Target, the YTH domain of Arabidopsis thaliana 30-kDa cleavage and polyadenylation specificity factor 30: NRYFVVKSNNRENFELSVQQGVWATQRSNEAKLNEAFDSVENVILIFSVNRTRHFQGCAKMTSRIGGYIGGGNWKHEHGTAQYGRNFSVKWLKLCELSFHKTRNLRNPYNENLPVKISRDCQELEPSVGEQLASLL

Starting minibinder, 94 residues: SEEDEDEQTEEGRRRRLQEDDEETPEESERRHARMRAMFARIANRMAARARRVRARGGSAANRAELRDIFELLATLLRLQPEFRPSVARELARQ

The predicted pose of the binder on its target:
């Protein structure tokens, strides 16, 4: 498995993703996710809605980014990059995991900083990703 | 400023590292209320979608979609029992 922290700009986009089984990231992250999708059977996306100080769940990436997938009328926050193309996800878990409960998990792929310090699509070292997912 | 933008600079990272992630009881109560409402909306919309998919007939694709929908609804019930009344009503309509 490979694990990524995914940041949602708002609660509305998180809700749409769960309802429709789709997501979209910034175009700059698409190649990284596609490389991961091609390399392992399971790419797991661990979601946090911005400013909530919690993780809200995880989904499995189920399609490459690059085809047409409908849905996802994403709410755009002013001052943020535009969304790229939709891809499919299967939601696995929904939760309310506080950043406080993750304070002892540090990511070697991000300067050994706590997992709460993750930009959108930050990859987690696999053992750290597995541990974070297990807390969900 | 937005927290994801703050993580793009070293000073923003330092600020985020120092943030207290503990909630007051009032903050926790408001968060729970928002999450409860959101999960109820998700459950209601997924149940409505299940009814529409069922009405299309029994193709293999439709049956697979129904299974995925019910798996998610069951997940909502297991992980968020305080949201259960709205989810259970929609599941019971099956």
């Amino acid at each position: 498995n490979r694990y990524f922290v995914v940041k949602s700009n708002n609660r509305e986009n998180f809700e749409l993703s769960v309802q429709q089984g789709v997501w979209a990231t910034q175009r700059s992250n698409e190649a990284k996710l596609n490389e991961a999708f091609d390399s392992v059977e399971n790419v797991i996306l661990i979601f946090s809605v911005n400013r909530t100080r919690h993780f809200q769940g995880c989904a499995k990436m189920t399609s490459r980014i690059g085809g047409y997938i409908g849905g996802g009328n994403w709410k755009h926050e002013h001052g943020t990059a535009q969304y790229g193309r939709n891809f499919s996800v299967k939601w696995l878990k929904l939760c309310e995991l506080s950043f406080h409960k993750t304070r002892n998990l540090r990511n070697p792929y991000n300067e050994n900083l706590p997992v709460k310090i993750s930009r959108d699509c930050q990859e987690l070292e696999p053992s750290v990703g597995e541990q974070l997912a297990s807390l969900l | 400023s937005e927290e994801d933008e703050d993580e793009q600079t070293e000073e923003g990272r330092r600020r985020r590292l120092q943030e207290d992630d503990e909630e007051t009881p009032e903050e926790s109560e408001r968060r729970h209320a928002r999450m409860r409402a959101m999960f109820a909306r998700i459950a209601n919309r997924m149940a409505a979608r299940a009814r529409r998919v069922r009405a299309r007939g029994g193709s293999a694709a439709n049956r697979a979609e129904l299974r995925d929908i019910f798996e998610l609804l069951a997940t909502l019930l297991r992980l968020q029992p305080e949201f259960r009344p709205s989810v259970a009503r929609e599941l019971a309509r099956q």

The target's site spans a helix bearing Phe14, Glu15 and Gln19, a strand from Lys90 to Leu94, and loops rich in basic residues. All structures and binding changes here come from computation, not measurement.

Each variant modifies the incumbent, the best design so far. Replaced residues belong to the binder, and their contact partners to the target.

## Variant 1

Are asparagine in place of Glu5, which lacks steady contacts, and glutamine in place of Glu71, salt-bridged to Lys90, expected to increase affinity?

No change is expected. Gln71 hydrogen-bonds to Lys90, perhaps compensating for the lost charge pair.

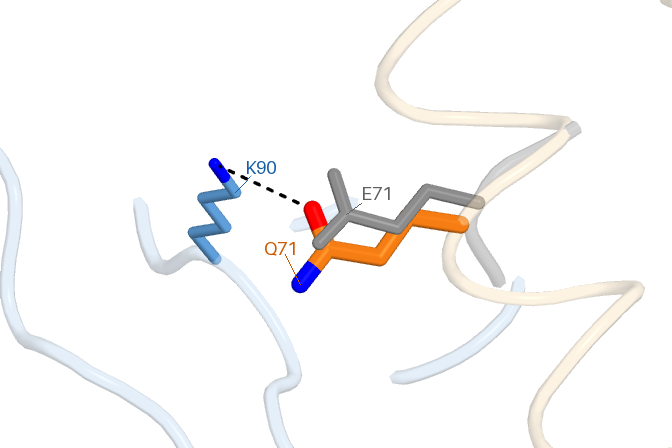
Glutamine (orange) in place of Glu71 (gray), with target Lys90 (blue). Here and below, any dashes link polar atoms that lie close in one sampled model; some don't hold up in repeat predictions, and the text doesn't count them.

## Variant 2

Glu2 has no steady partner; Arg31 engages His54 and Glu96. How do glutamine in place of Glu2 and glycine in place of Arg31 affect binding strength?

Predicted strength is unaffected. The binder shifts, and Gln2 settles against Asn9, Trp23 and Tyr83, possibly offsetting the arginine's lost contacts.

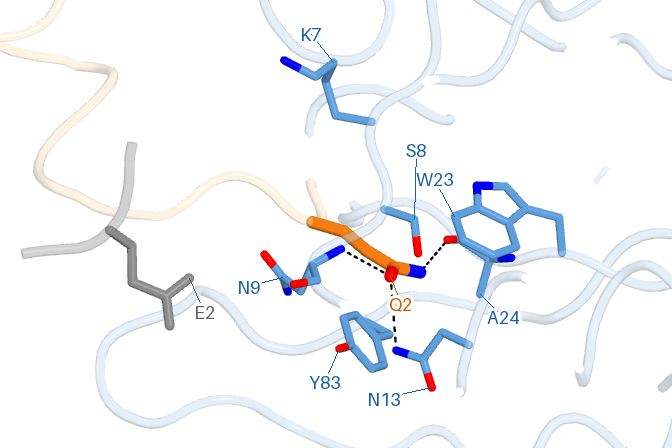
Glutamine in place of Glu2 near target Asn9, Trp23 and Tyr83, with the old binder overlaid on the new pose.

## Variant 3

Gln8 grazes Arg119, Arg16 meets Lys116 and Ile117 near Lys7, and Ile42 touches Glu15 and Val18. Do asparagine in place of Gln8, leucine in place of Arg16 and valine in place of Ile42 hold the target more firmly?

No, just as firmly, as modelled. Leu16 lies against Arg53 and Ile117, probably relieving repulsion from Lys7, but binder Arg13 loses its salt bridge.

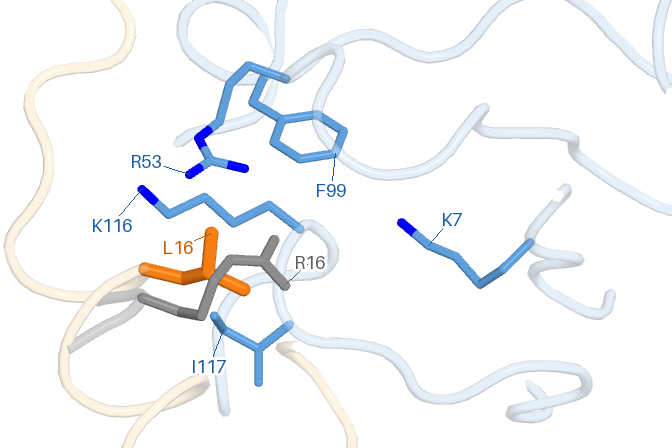
Leucine in place of Arg16, with target Lys7, Arg53 and Ile117.

## Variant 4

Glu5 is unpartnered, Arg16 neighbors Lys7, and Asp68 brushes Lys90. Which way does binding move with glutamine in place of Glu5, methionine in place of Arg16 and glutamine in place of Asp68?

Neither way, by prediction. Gln5 reaches Arg51 and Met16 reaches Phe99, but other contacts disappear.

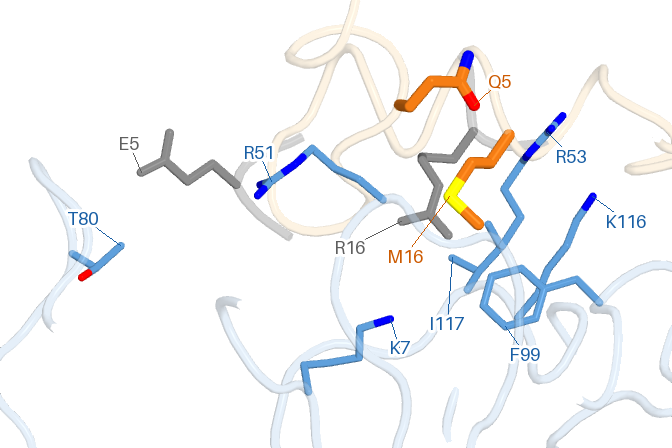
Methionine in place of Arg16 and glutamine in place of Glu5, with target Arg51 and Phe99.

## Variant 5

What happens to affinity with lysine in place of Met35, which rests on Glu96, and asparagine in place of Arg45, hydrogen-bonded to Gln19?

Computed affinity falls. Both partners are retained, so the contacts leave this unexplained.

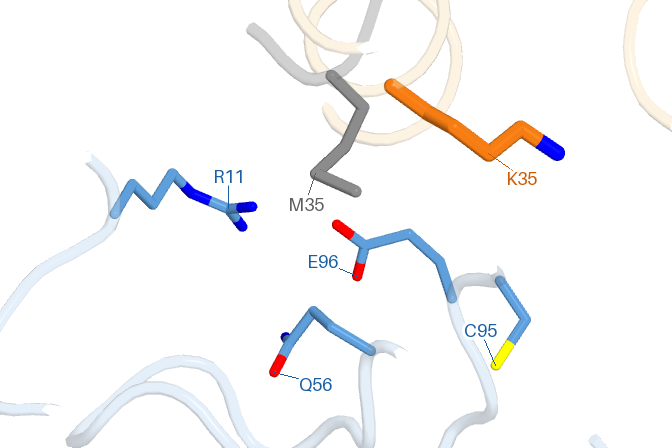
Lysine in place of Met35, with target Arg11 and Glu96.

## Variant 6

Arg16 touches Lys116 and Ile117; Thr75 touches Lys93. Are leucine in place of Arg16 and leucine in place of Thr75 expected to increase affinity?

Yes, a large increase is expected, and both carry forward. Leu16 adds Arg53 and Phe99 as partners, while Leu75 nestles against Trp91, Leu92 and Leu94. Since variant 3 included Leu16 without benefit, covering this hydrophobic strand is the likelier cause, though neither replacement is tested alone.

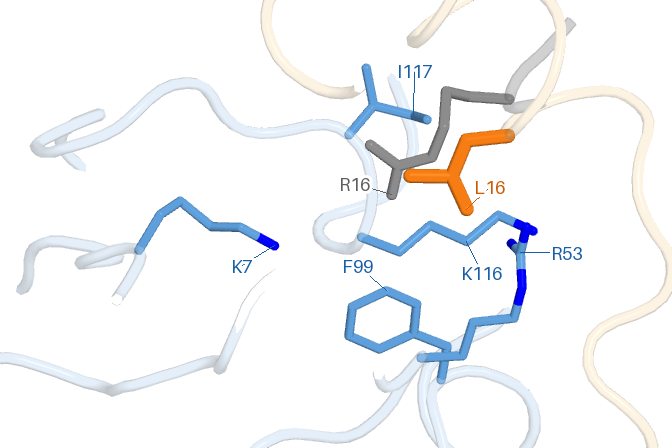
Leucine in place of Arg16, with target Arg53, Phe99 and Ile117.

## Variant 7

Glu7 pairs with Lys7, Ile42 touches Glu15, Val18 and Gln19, and Leu76 meets Leu94. How do aspartate in place of Glu7, valine in place of Ile42 and isoleucine in place of Leu76 affect binding strength?

Predicted strength increases, and all three join the incumbent. Asp7 keeps the salt bridge, and its backbone hydrogen-bonds to Asn50. The other two lose packing, so a better-seated loop may be responsible.

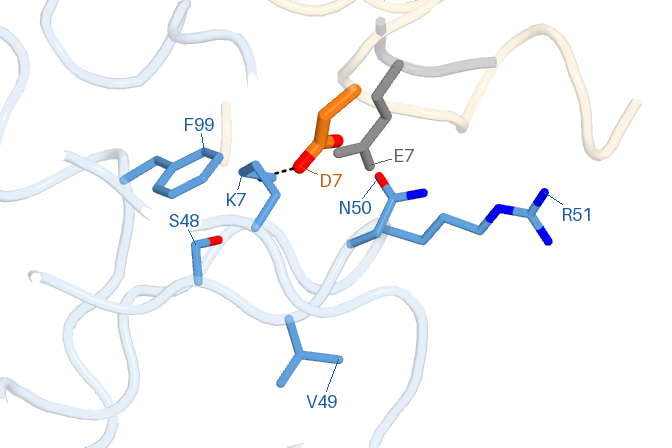
Aspartate in place of Glu7, with target Lys7 and Asn50.

## Variant 8

Arg13 lies against Ile117 and Arg119, Asp20 grazes Arg53 and His100, and Arg41 salt-bridges Glu15. Do tryptophan in place of Arg13, tyrosine in place of Asp20 and asparagine in place of Arg41 hold the target more firmly?

No, less firmly, as modelled. Neither aromatic gains partners, and Asn41 offers Glu15 only a hydrogen bond, plausibly a poor exchange for complementary charge.

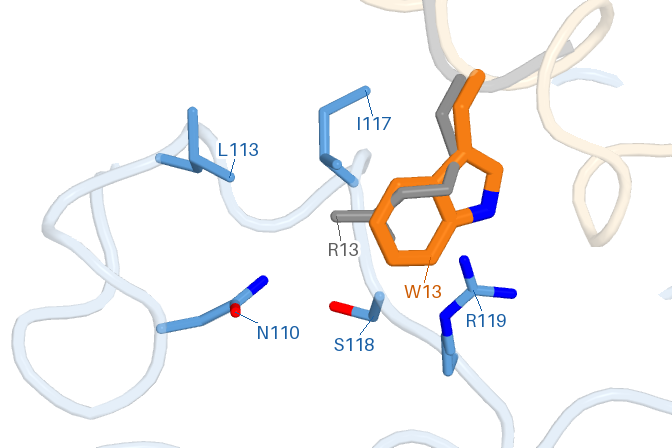
Tryptophan in place of Arg13, with target Ile117 and Arg119.

## Variant 9

Gln8 hydrogen-bonds to Arg119 and Asp120, and Glu22 to His100; Ser28 is unpartnered. Which way does binding move with asparagine in place of Gln8, glycine in place of Glu22 and alanine in place of Ser28?

No movement is predicted. Asn8 preserves both bonds, and the lost His100 bond appears dispensable.

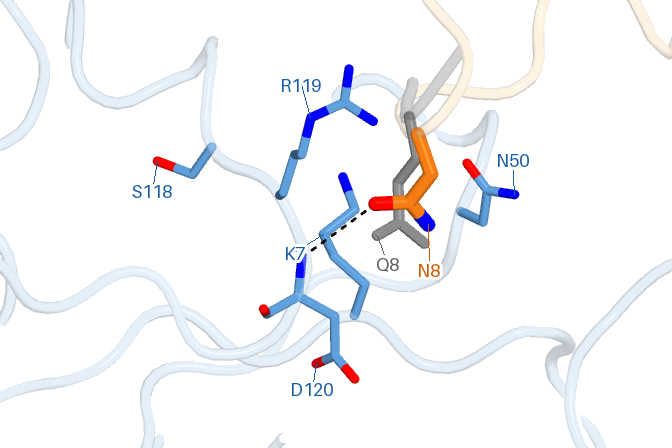
Asparagine in place of Gln8, with target Arg119 and Asp120.

## Variant 10

Glu2 brushes Arg51, Gln8 meets Lys7, Arg119 and Asp120, and Arg45 engages Glu15 and Gln19. What happens to affinity with leucine in place of Glu2, methionine in place of Gln8 and lysine in place of Arg45?

Computed affinity holds steady. Lys45 forfeits the Glu15 salt bridge, while Met8 adds packing against Asn50, perhaps balancing it.

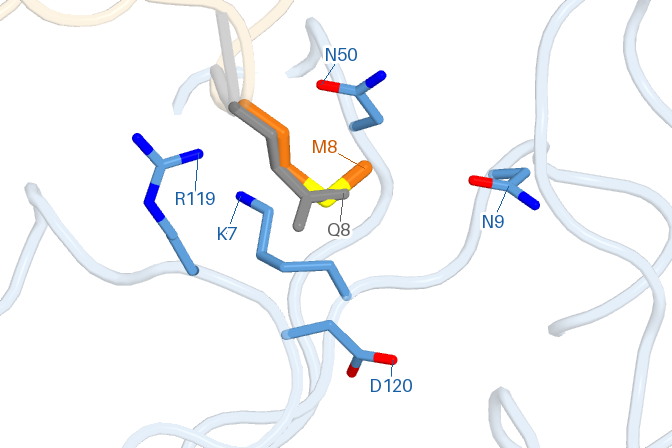
Methionine in place of Gln8, with target Lys7 and Asn50.

## Variant 11

Glu2 grazes Arg51, His32 hydrogen-bonds to Glu96, and Met46 touches Gln19. Are asparagine in place of Glu2, arginine in place of His32 and lysine in place of Met46 expected to increase affinity?

No change is expected. Arg32 loses the Glu96 bond and Lys46 gains one to Gln19's backbone, possibly an even trade.

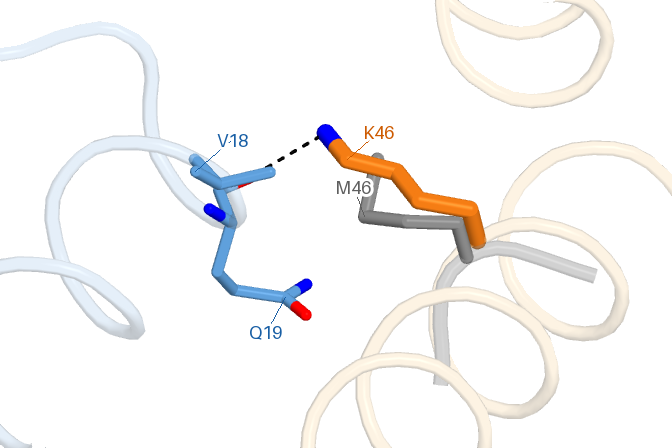
Lysine in place of Met46, with target Val18 and Gln19.

## Variant 12

Glu5 skims Asn50 and Arg51, Glu22 bonds to His100, and Arg45 engages Glu15 and Gln19. How do isoleucine in place of Glu5, glycine in place of Glu22 and lysine in place of Arg45 affect binding strength?

Predicted strength increases, and all three are kept. None gains contacts, but binder Asp4 now salt-bridges Arg53 and binder Glu19's backbone bonds to Lys116, suggesting an indirect benefit from loop rearrangement.

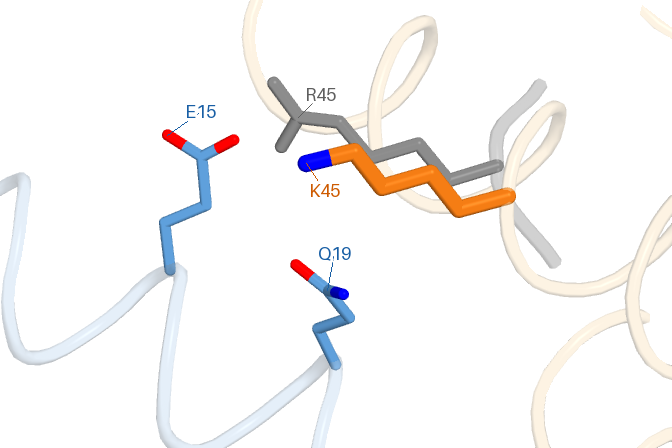
Lysine in place of Arg45, with target Glu15 and Gln19.

## Variant 13

Ile5 skims Asn50 and Arg51; Thr9 and Ala40 lack steady partners. Do glutamate in place of Ile5, serine in place of Thr9 and arginine in place of Ala40 hold the target more firmly?

No, slightly less firmly, as modelled. Glu5 takes over binder Asp4's bonds to Arg51 and Arg53, perhaps in a less favorable arrangement.

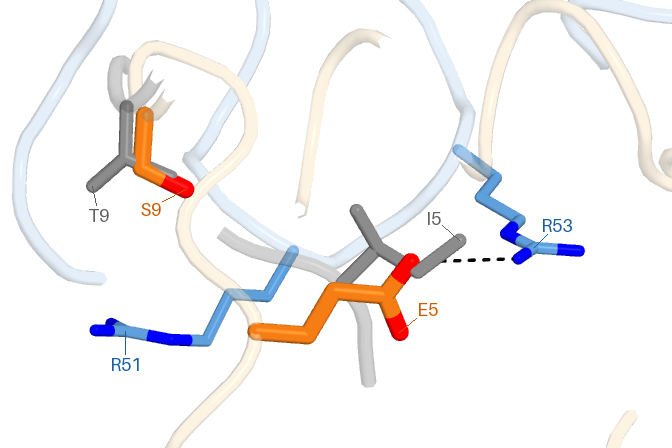
Glutamate in place of Ile5 and serine in place of Thr9, with target Arg51 and Arg53.

## Variant 14

Asp7 engages Lys7 and Asn50; Gln8 bonds to the Ser118 and Asp120 backbones. Which way does binding move with glutamate in place of Asp7 and aspartate in place of Gln8?

Neither way, by prediction. Glu7 keeps its partners and reaches Arg51, Arg53 and Phe99, while Asp8 trades its contacts for Asn50. The changes may cancel.

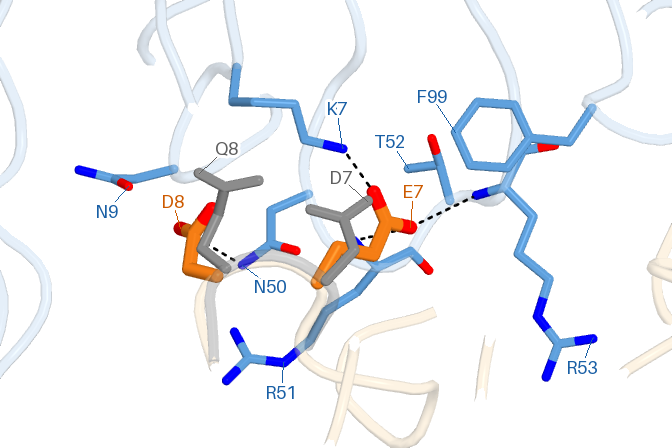
Glutamate in place of Asp7 and aspartate in place of Gln8, with target Lys7 and Asn50.

## Variant 15

Ile5 skims Asn50 and Arg51, Arg13 meets Ile117 and Arg119, and Met38 covers Phe14 and Glu15. What happens to affinity with alanine in place of Ile5, glutamine in place of Arg13 and asparagine in place of Met38?

Computed affinity falls sharply. Gln13 retains its packing, but Asn38 bonds to Glu15 and abandons Phe14. A short polar side chain probably suits that aromatic surface poorly, though binder Asp4 and Asp6 also lose salt bridges.

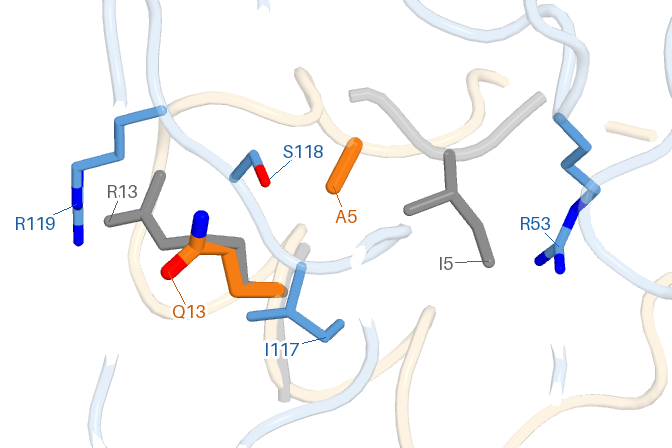
Glutamine in place of Arg13 and alanine in place of Ile5, with target Arg53, Ile117 and Arg119.

## Variant 16

Asp21 salt-bridges Lys116 beside Phe99 and His100, His32 bonds to Glu96, and Met46 touches Gln19. Are glycine in place of Asp21, arginine in place of His32 and lysine in place of Met46 expected to increase affinity?

No, a decrease is expected. Gly21 merely brushes Arg53. The other replacements behave as in the neutral variant 11, making the missing aspartate the likely cause.

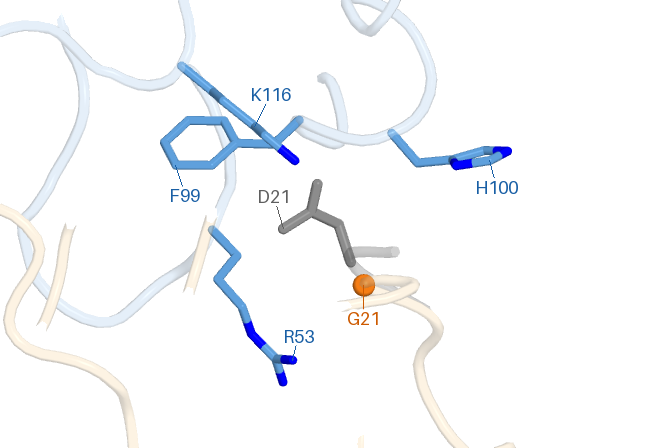
Glycine in place of Asp21, with target Phe99, His100 and Lys116.

## Variant 17

Gln8 bonds to Ser118 and Asp120, Arg34 abuts Arg11, and Glu71 pairs with Lys90. How do tyrosine in place of Gln8, tryptophan in place of Arg34 and tryptophan in place of Glu71 affect binding strength?

Predicted strength decreases. Tyr8 turns toward Asn9, Trp34 stays against Arg11, and Trp71 bonds to Trp91's backbone. Lost hydrogen bonds and salt bridges may outweigh what the bulky rings add.

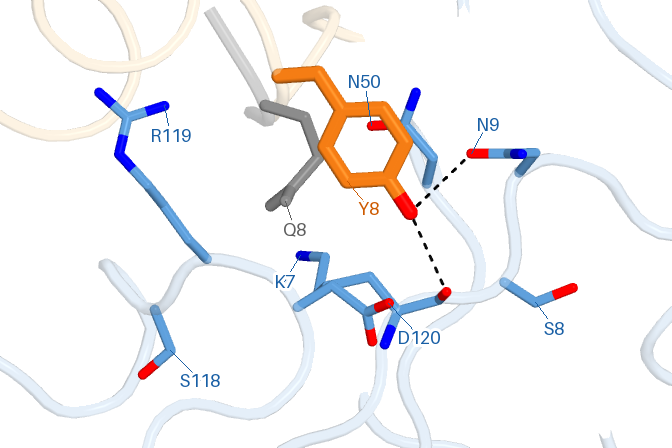
Tyrosine in place of Gln8, with target Lys7, Asn9 and Asn50.

## What the predictions favor

The best design is variant 12, predicted to bind far better than the start: SEEDIDDQTEEGRRRLLQEDDGETPEESERRHARMRAMFARVANKMAARARRVRARGGSAANRAELRDIFELLALILRLQPEFRPSVARELARQ

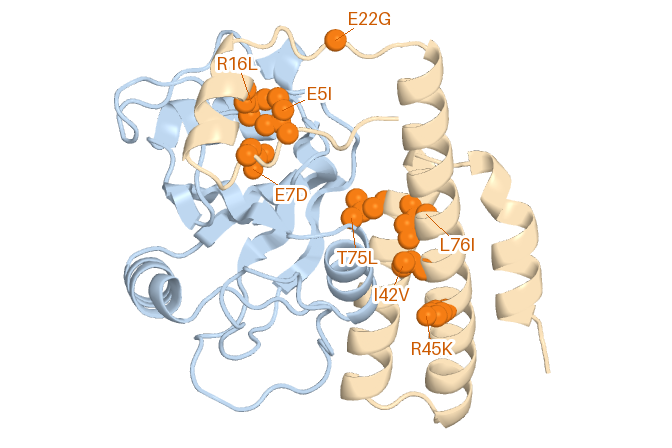
The final complex, with the target pale blue, the binder pale orange and side chains differing from the start as orange spheres.

This binder carries Ile5, Asp7, Leu16, Gly22, Val42, Lys45, Leu75 and Ile76 forward. Because replacements come in groups, their individual roles remain inferences.

The predictions favor hydrophobic binder residues at three patches: Leu75, Phe39 and Leu79 around target Leu94, Met38 on target Phe14, and Leu16 and Leu17 on target Ile117. Around these they favor complementary charge, with binder Asp4, Asp6, Asp7 and Asp21 facing target Arg53, Arg51, Lys7 and Lys116 respectively, and binder Arg41 facing target Glu15.

They disfavor combinations that make binder Met35 or Met38 polar, remove the charge of Asp21 or Arg41, or exchange polar contacts for aromatic bulk.